# Redesigning a Two-Helix Minibinder Against a DUF4393 Domain-Containing Protein

The target is a DUF4393 domain-containing protein from Alteromonadales.

Target sequence: MTKDLEQKKIDYAVSAAKGIIGAIPAIGPIFAEIIGEIVPNQRVDRIVAVLTELDKRLTATEKASLTSNKYALSLFEDGMYQAARSLSEERNKYIAIFLKGCASLEEDKFSIKKKLFFILEDLTDLDIEILLGMEHRSGHIRYKLTPRSVTYGEYNRLDELQKFEYDSAKEAWDLHLSTLQRHGLIEPEYEQLDEREPNRHLDEKTGMPRIIDYNVTSLGKVFIRSIGHEIWKLR

Starting binder: KTAAEYKEKIEILTEELEEVEEKIKNGEGDEEELIDKRNFLLDEISMAEDRKKYAAIREYRAARGGSGDDDPAELAAVLAA

The predicted pose of the binder on its target:
Amino acid sequence: MTKDLEQKKIDYAVSAAKGIIGAIPAIGPIFAEIIGEIVPNQRVDRIVAVLTELDKRLTATEKASLTSNKYALSLFEDGMYQAARSLSEERNKYIAIFLKGCASLEEDKFSIKKKLFFILEDLTDLDIEILLGMEHRSGHIRYKLTPRSVTYGEYNRLDELQKFEYDSAKEAWDLHLSTLQRHGLIEPEYEQLDEREPNRHLDEKTGMPRIIDYNVTSLGKVFIRSIGHEIWKLR
Amino acid sequence: KTAAEYKEKIEILTEELEEVEEKIKNGEGDEEELIDKRNFLLDEISMAEDRKKYAAIREYRAARGGSGDDDPAELAAVLAA
Repeated sequence: MTKDLEQKKIDYAVSAAKGIIGAIPAIGPIFAEIIGEIVPNQRVDRIVAVLTELDKRLTATEKASLTSNKYALSLFEDGMYQAARSLSEERNKYIAIFLKGCASLEEDKFSIKKKLFFILEDLTDLDIEILLGMEHRSGHIRYKLTPRSVTYGEYNRLDELQKFEYDSAKEAWDLHLSTLQRHGLIEPEYEQLDEREPNRHLDEKTGMPRIIDYNVTSLGKVFIRSIGHEIWKLR
Repeated sequence: KTAAEYKEKIEILTEELEEVEEKIKNGEGDEEELIDKRNFLLDEISMAEDRKKYAAIREYRAARGGSGDDDPAELAAVLAA
């Protein structure tokens, strides 16, 4: 009895996909293969949601050329796997916009596009929100996501549980930054030491200059544009 | 970031601060949250102003080839901008 309900859900999703496959025939074999692999634990409806968004964005010329474009089709396959695991409409939109940008993909751009698409899969939605806030210089995003700053005196007045909670929030924030930096999307800006004050602001743990800011790299800006967001000064 | 880029950041943060202050003045939204956000934005602006200052000094020195003593009058003019 329970398997009948799950089969009906799969049948509805496959039926909805039929119209999209009719418009974009090149994806039919990829869709069929993926459906065989992801049942029952993943929702086929999420793949259909991304394909629907992609269908709206592809031109007739792009749709016609996909049959002979192994580079674009390779990323479209990756995109359907990402869509099956997506937990948000925003991520579905990012996937669709990214794949639209790859519809005419050629060999010389394939490697970088594949790496960028892997980065999209590896970042959480919160990682992306932090990156966007940095590019747009938004205090709203930082206020929403950053642990509240406290003075040294304020920190020392916290009890053990409060200190643990504060330290844990700071460490979680640092994990997001580390993830973005590991992918090359941001880079630290170090305090430049004045010859007259050589040890003033060295980090006690590392012996290096203090990190005073993070900057979005050129790769980070390419990534932001690849998911449909504007970069600073190009709006 | 260059000094000009920090100036742009300060302008954006200042606009966000003014929006929050207007909401506090008009009694719109959660006052406690808005005051907390105002204090956060003030701290962010203060830090950005310090970083703009260091960037301006760095740029001034680089423009002079990185050698020689600072000219106090020129440096004062750079920091006043």

Every structure, contact and outcome below is computed, and no experiment stands behind any of them.

## Helix Contacts at R137, H140 and Y143

Step 1 is I12M. It would seem that I12M leaves predicted affinity for the target far lower, so the starting binder remains the working design. I12 sits on helix 1 of the binder, against the target's R137 and W232. With methionine there, the model no longer settles on a way to dock the binder, so there are no new contacts to read. Both side chains are hydrophobic, and the old contacts alone do not explain so large a drop.

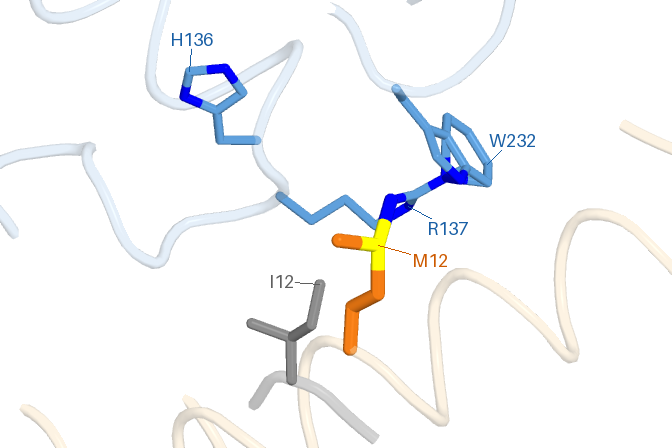
I12M, with the old side chain in gray, the new one in orange and target residues H136, R137 and W232 in blue. These views use one predicted model apiece and draw its polar contacts as dashes; the text follows the consensus of the predictions, so the two can differ.

Step 2 moves to helix 2 with K37A. Note: K37A is expected to weaken the complex with the target severely, and it is not kept. K37 hydrogen-bonds to the target's H140 and lies against H140 and Y143. Alanine has no polar group to make that bond and little bulk to cover the two rings, which probably accounts for the loss. The variant has no dependable predicted pose.

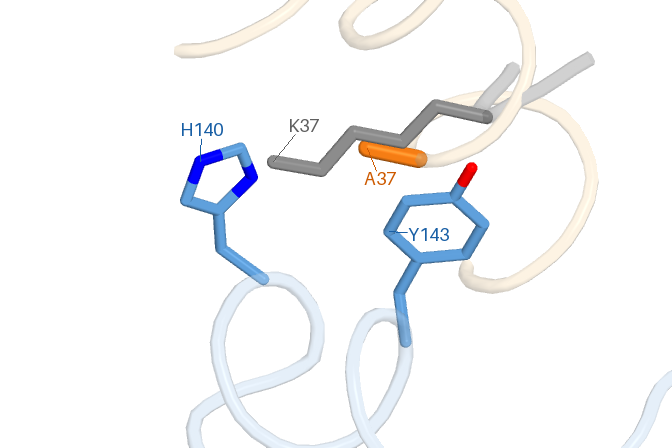
K37A, drawn with target residues H140 and Y143.

Step 3 is F40R, one helical turn further along. Scoring F40R suggests much poorer binding to the target, and the starting binder stays in place. F40 rests its aromatic ring on the target's R142 and Y143. Arginine brings a positive charge to a site that already holds R142, so repulsion is a likely contributor. Again the model cannot place the variant with confidence.

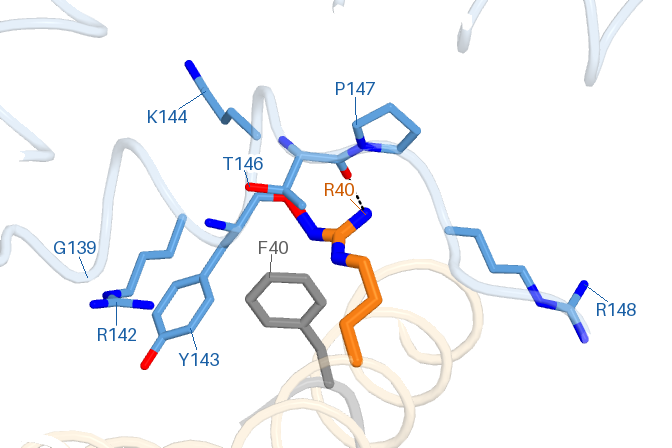
F40R, drawn with target residues G139, R142, Y143, K144, T146, P147 and R148.

Step 4 combines D36T, F40L and Y54F, all on helix 2. The combined change is predicted to hurt binding badly, and none of it is carried forward. D36 hydrogen-bonds to Y143 and forms a salt bridge with R148, F40 covers R142 and Y143, and Y54 makes only marginal contact with R200. Threonine carries no charge to pair with R148, which may be part of the cost. The three substitutions arrive together, though, and with no reliable pose their shares cannot be separated.

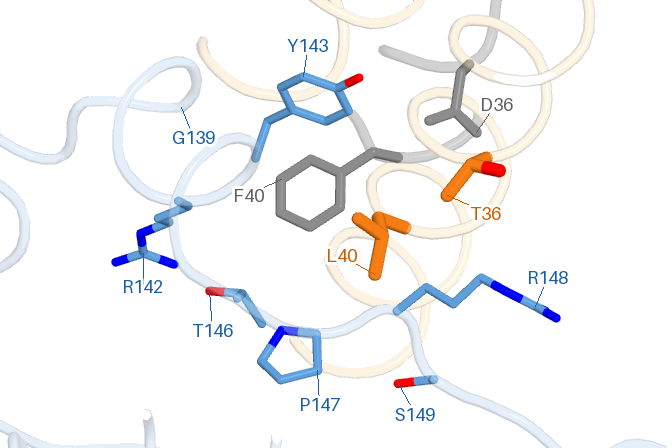
F40L and D36T, drawn with target residues G139, R142, Y143, T146, P147, R148 and S149.

## Position 16 and the I212 Strand

Step 5 is E16Q, near the middle of helix 1. The E16Q variant was built from the starting binder, still the working design. Toward the target, it is predicted to be the stronger binder, and it becomes the new working design. E16 hydrogen-bonds to the target's S138 and to the backbone of G139 and H140. Q16 keeps the bonds to S138 and the G139 backbone, and now bonds to the side chain of H140 rather than its backbone. The uncharged amide seems to serve this polar patch well, although the contact lists differ too little to prove the point.

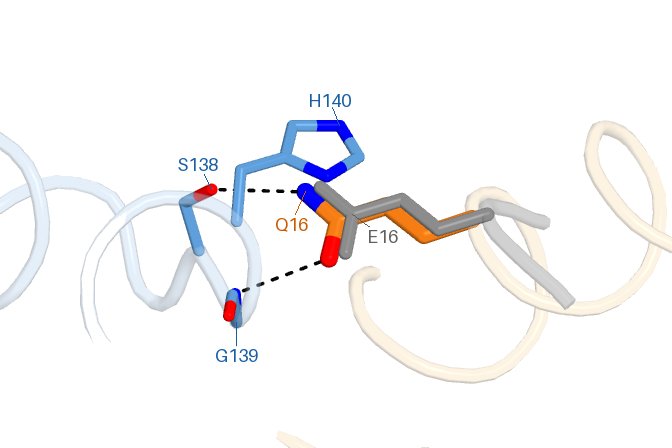
E16Q, drawn with target residues S138, G139 and H140.

Step 6 combines K9R, I12V and R51E. Should the binder carry K9R, I12V and R51E, its affinity for the target is predicted to fall sharply, so the design with Q16 stands. K9 touches R137 and pairs with D213, I12 covers R137 and W232, and R51, on helix 2, hydrogen-bonds to the backbone of I212. R51E reverses a charge, yet nothing here isolates it from the other two, and the model offers no trustworthy pose.

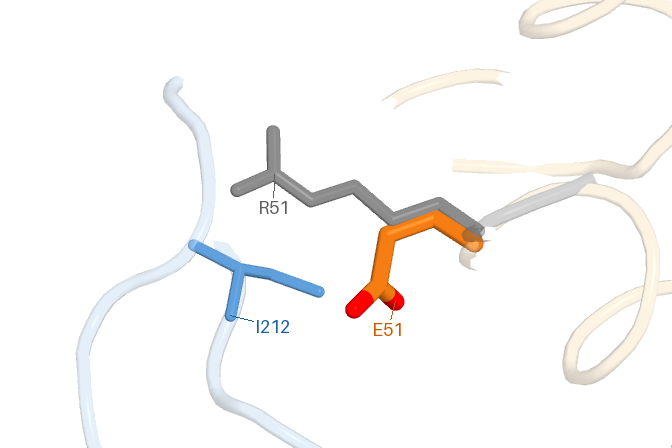
R51E, laid onto the earlier design's pose and drawn with target residue I212.

## Between H140, R137 and the E197–R200 Segment

Step 7 returns to position 37 with K37L. It would seem that K37L leaves predicted affinity for the target lower, a clear loss but a smaller one than K37A gave, and lysine stays. L37 still lies against Y143 but gives up the hydrogen bond to H140. Around it, Q16 drops its bonds to S138 and H140 and picks up the backbone of R137 instead. The likely lesson is that bulk at position 37 does not replace a polar group facing H140.

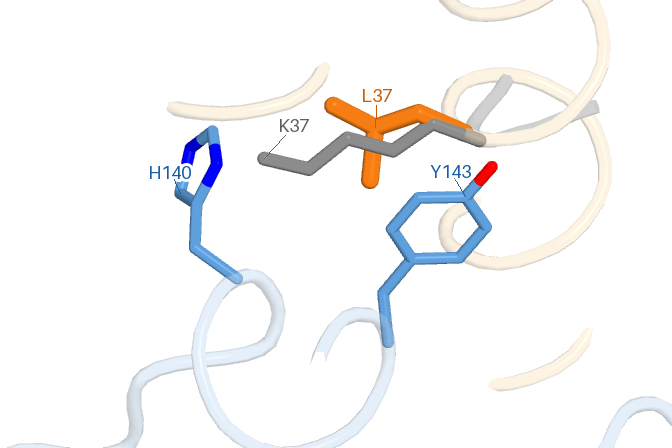
K37L, drawn with target residues H140 and Y143.

Step 8 combines E5L, K9W and L13Y on helix 1. Note: the trio is expected to weaken the complex with the target greatly, and the working design is unchanged. New contacts do form: L5 meets W232, and Y13 meets R137 and G139 and hydrogen-bonds to R142. Against that, W9 keeps R137 but has no charge for D213, Y6 loses its bond to E189, and E8 loses its links to R137 and W232. Added hydrophobic surface apparently does not repay the lost polar pairings, though the three effects remain tangled.

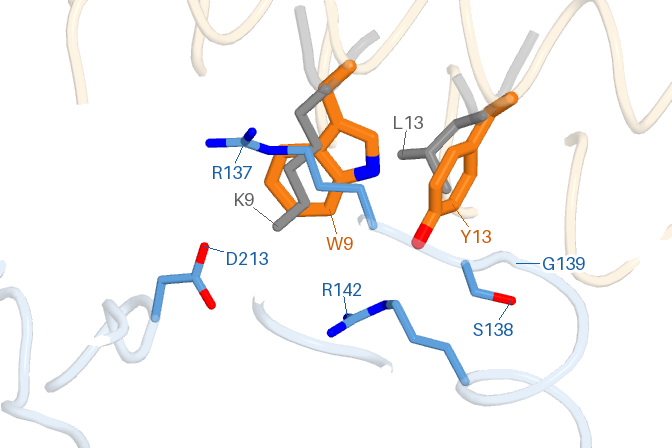
L13Y and K9W, drawn with target residues R137, S138, G139, R142 and D213.

Step 9 is Y54H, late in helix 2. Scoring Y54H suggests much poorer binding to the target, so Y54 is retained. In the working design, Y54 hydrogen-bonds to the target's E197 and R200 and lies against both. Histidine is also an aromatic, polar residue, but it is smaller, and it may fall short of one or both partners. The variant's pose is too uncertain to check this.

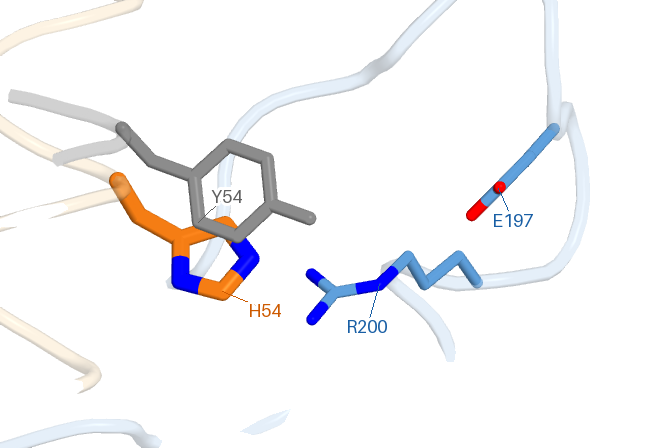
Y54H, drawn with target residues E197 and R200.

## The Binder's First Residue and the E189–N215 Strands

Step 10 is K1R, at the binder's first residue. The K1R change is predicted to hurt binding badly, and K1 stays. K1 is busy: its backbone bonds to E189, while its side chain pairs with D213 and hydrogen-bonds to N215 and the backbone of Y214. Arginine has the same charge, so charge alone cannot explain the drop. Its larger head group may not suit so crowded a set of partners, but no convincing pose is available to confirm it.

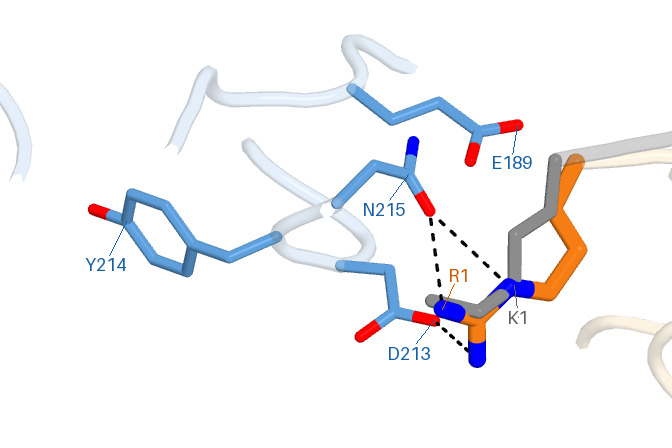
K1R, drawn with target residues E189, D213, Y214 and N215.

Step 11 combines K9V, D43L and E44L. The variant was built from the working design. Toward the target, it is predicted to be much the weaker binder, and it is set aside. K9 pairs with D213 and E44 with R142, while D43 has no lasting contact with the target. Valine and leucine cannot form salt bridges, so losing two charge pairs is a plausible cause. With no steady pose and three substitutions at once, it stays a suggestion.

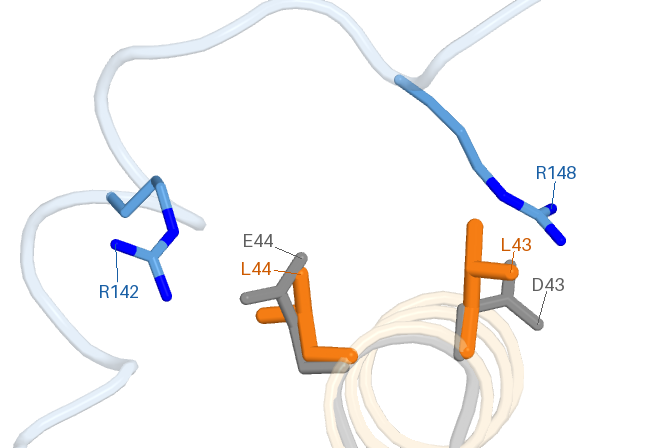
E44L and D43L, laid onto the earlier design's pose and drawn with target residues R142 and R148.

## Position 9 Among R137, R142 and D213

Step 12 combines A4L, K9E and R61N. Should the binder carry A4L, K9E and R61N, its affinity for the target is predicted to rise, and all three enter the working design. E9 trades the salt bridge with D213 for one with R142, still touches R137, and now sits near the like charge of D213. L4 only grazes L234. N61 gives up R61's pairing with D194 along with its proximity to the like-charged R196. The whole pose shifts, and K1 loses its bonds to N215 and the Y214 backbone. An acid beside two arginines makes chemical sense, but the gain belongs to the set.

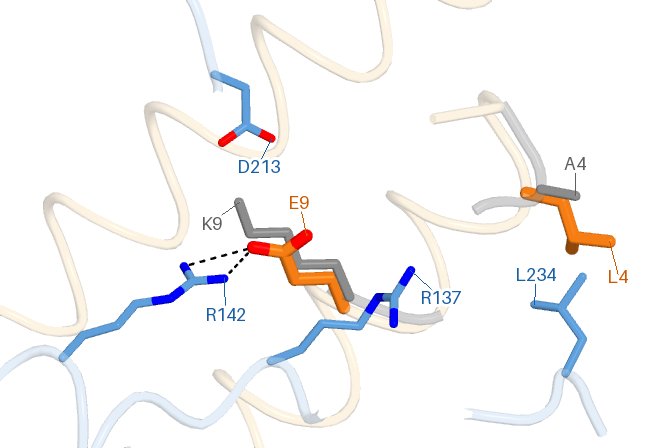
K9E and A4L, drawn with target residues R137, R142, D213 and L234.

Step 13 tests position 9 alone with E9L. It would seem that E9L leaves predicted affinity for the target far lower, so E9 stays. L9 still touches R137 but cannot pair with R142. K1 regains a hydrogen bond to N215, while Q16 loses one to the backbone of H140. The negative charge at position 9 therefore appears to matter in this pose, beyond simple contact with R137.

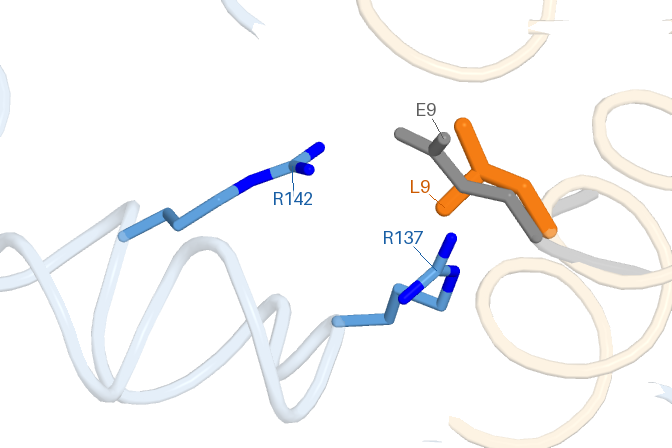
E9L, drawn with target residues R137 and R142.

Step 14 repeats K1R in the new setting. Note: K1R is expected to leave the complex with the target about unchanged, and the working design keeps its lysine. R1 gives up E189, D213 and N215 and lies against R137 and W232 instead, while E9 gains a salt bridge with R137. The same substitution was very costly in step 10. The shifted pose, in which K1 had already lost two of its bonds, probably makes the difference.

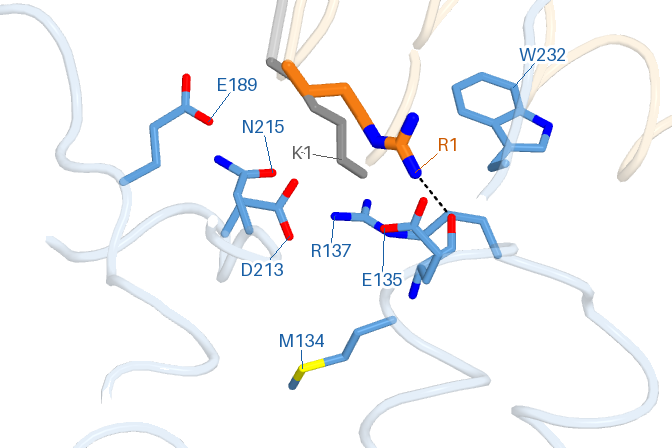
K1R, drawn with target residues M134, E135, R137, E189, D213, N215 and W232.

## Position 16 Beside G139 and H140

Step 15 is Q16D. Scoring Q16D suggests better binding to the target, and aspartate joins the working design. D16 keeps the hydrogen bond to the G139 backbone and the contact with H140, and bonds to the H140 side chain rather than its backbone. E9 also gains a salt bridge with R137. Since glutamine scored above glutamate earlier, charge alone does not decide this position. Aspartate's shorter side chain may suit the present pose.

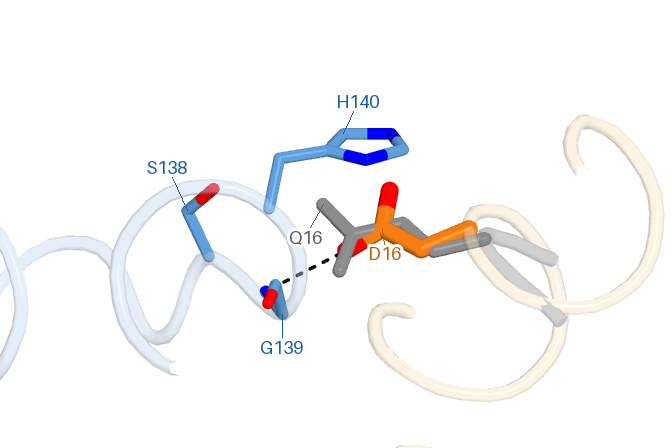
Q16D, drawn with target residues S138, G139 and H140.

## The Final Complex

The last working design is the best overall. It carries A4L, K9E, E16D and R61N relative to the start, is predicted to bind far better, and has a confidently modelled interface.

Final binder: KTALEYKEEIEILTEDLEEVEEKIKNGEGDEEELIDKRNFLLDEISMAEDRKKYAAIREYNAARGGSGDDDPAELAAVLAA

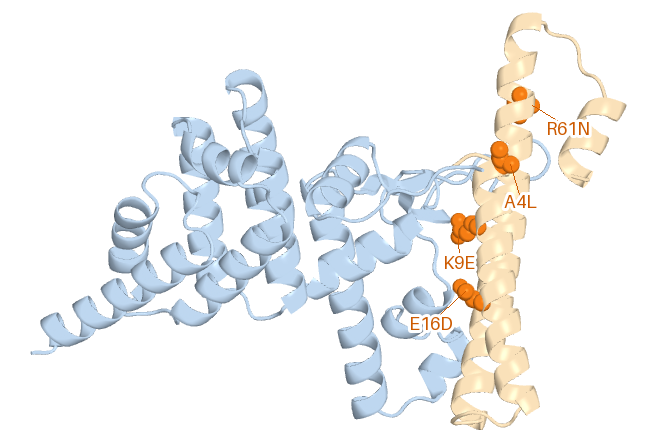
The whole final complex, with the target in pale blue, the binder in pale orange and the side chains that differ from the start as orange spheres.

## What This Target Wants from a Binder

The predictions favor a binder whose helices match the target's mix of arginines, polar groups and rings. On helix 1, position 9 favors an acid facing R137 and R142 in the final pose, where leucine is much worse. Position 16 favors a polar side chain for G139 and H140, with aspartate the best so far. Position 12 favors isoleucine against R137 and W232; even methionine is costly.

On helix 2, position 37 favors lysine, which both bonds to H140 and covers Y143; alanine and leucine both lose out. Position 40 favors phenylalanine over arginine beside R142 and Y143. D36 and E44 pair with R148 and R142 and are best left alone, though they were changed only in groups. Y54 was worth keeping when tested, but that was before the pose shifted.

The binder's first residue depends on its setting: arginine is very costly in the earlier pose and neutral in the later one. Avoid trading charged or polar partners for hydrophobic bulk, and retest old conclusions whenever the pose moves.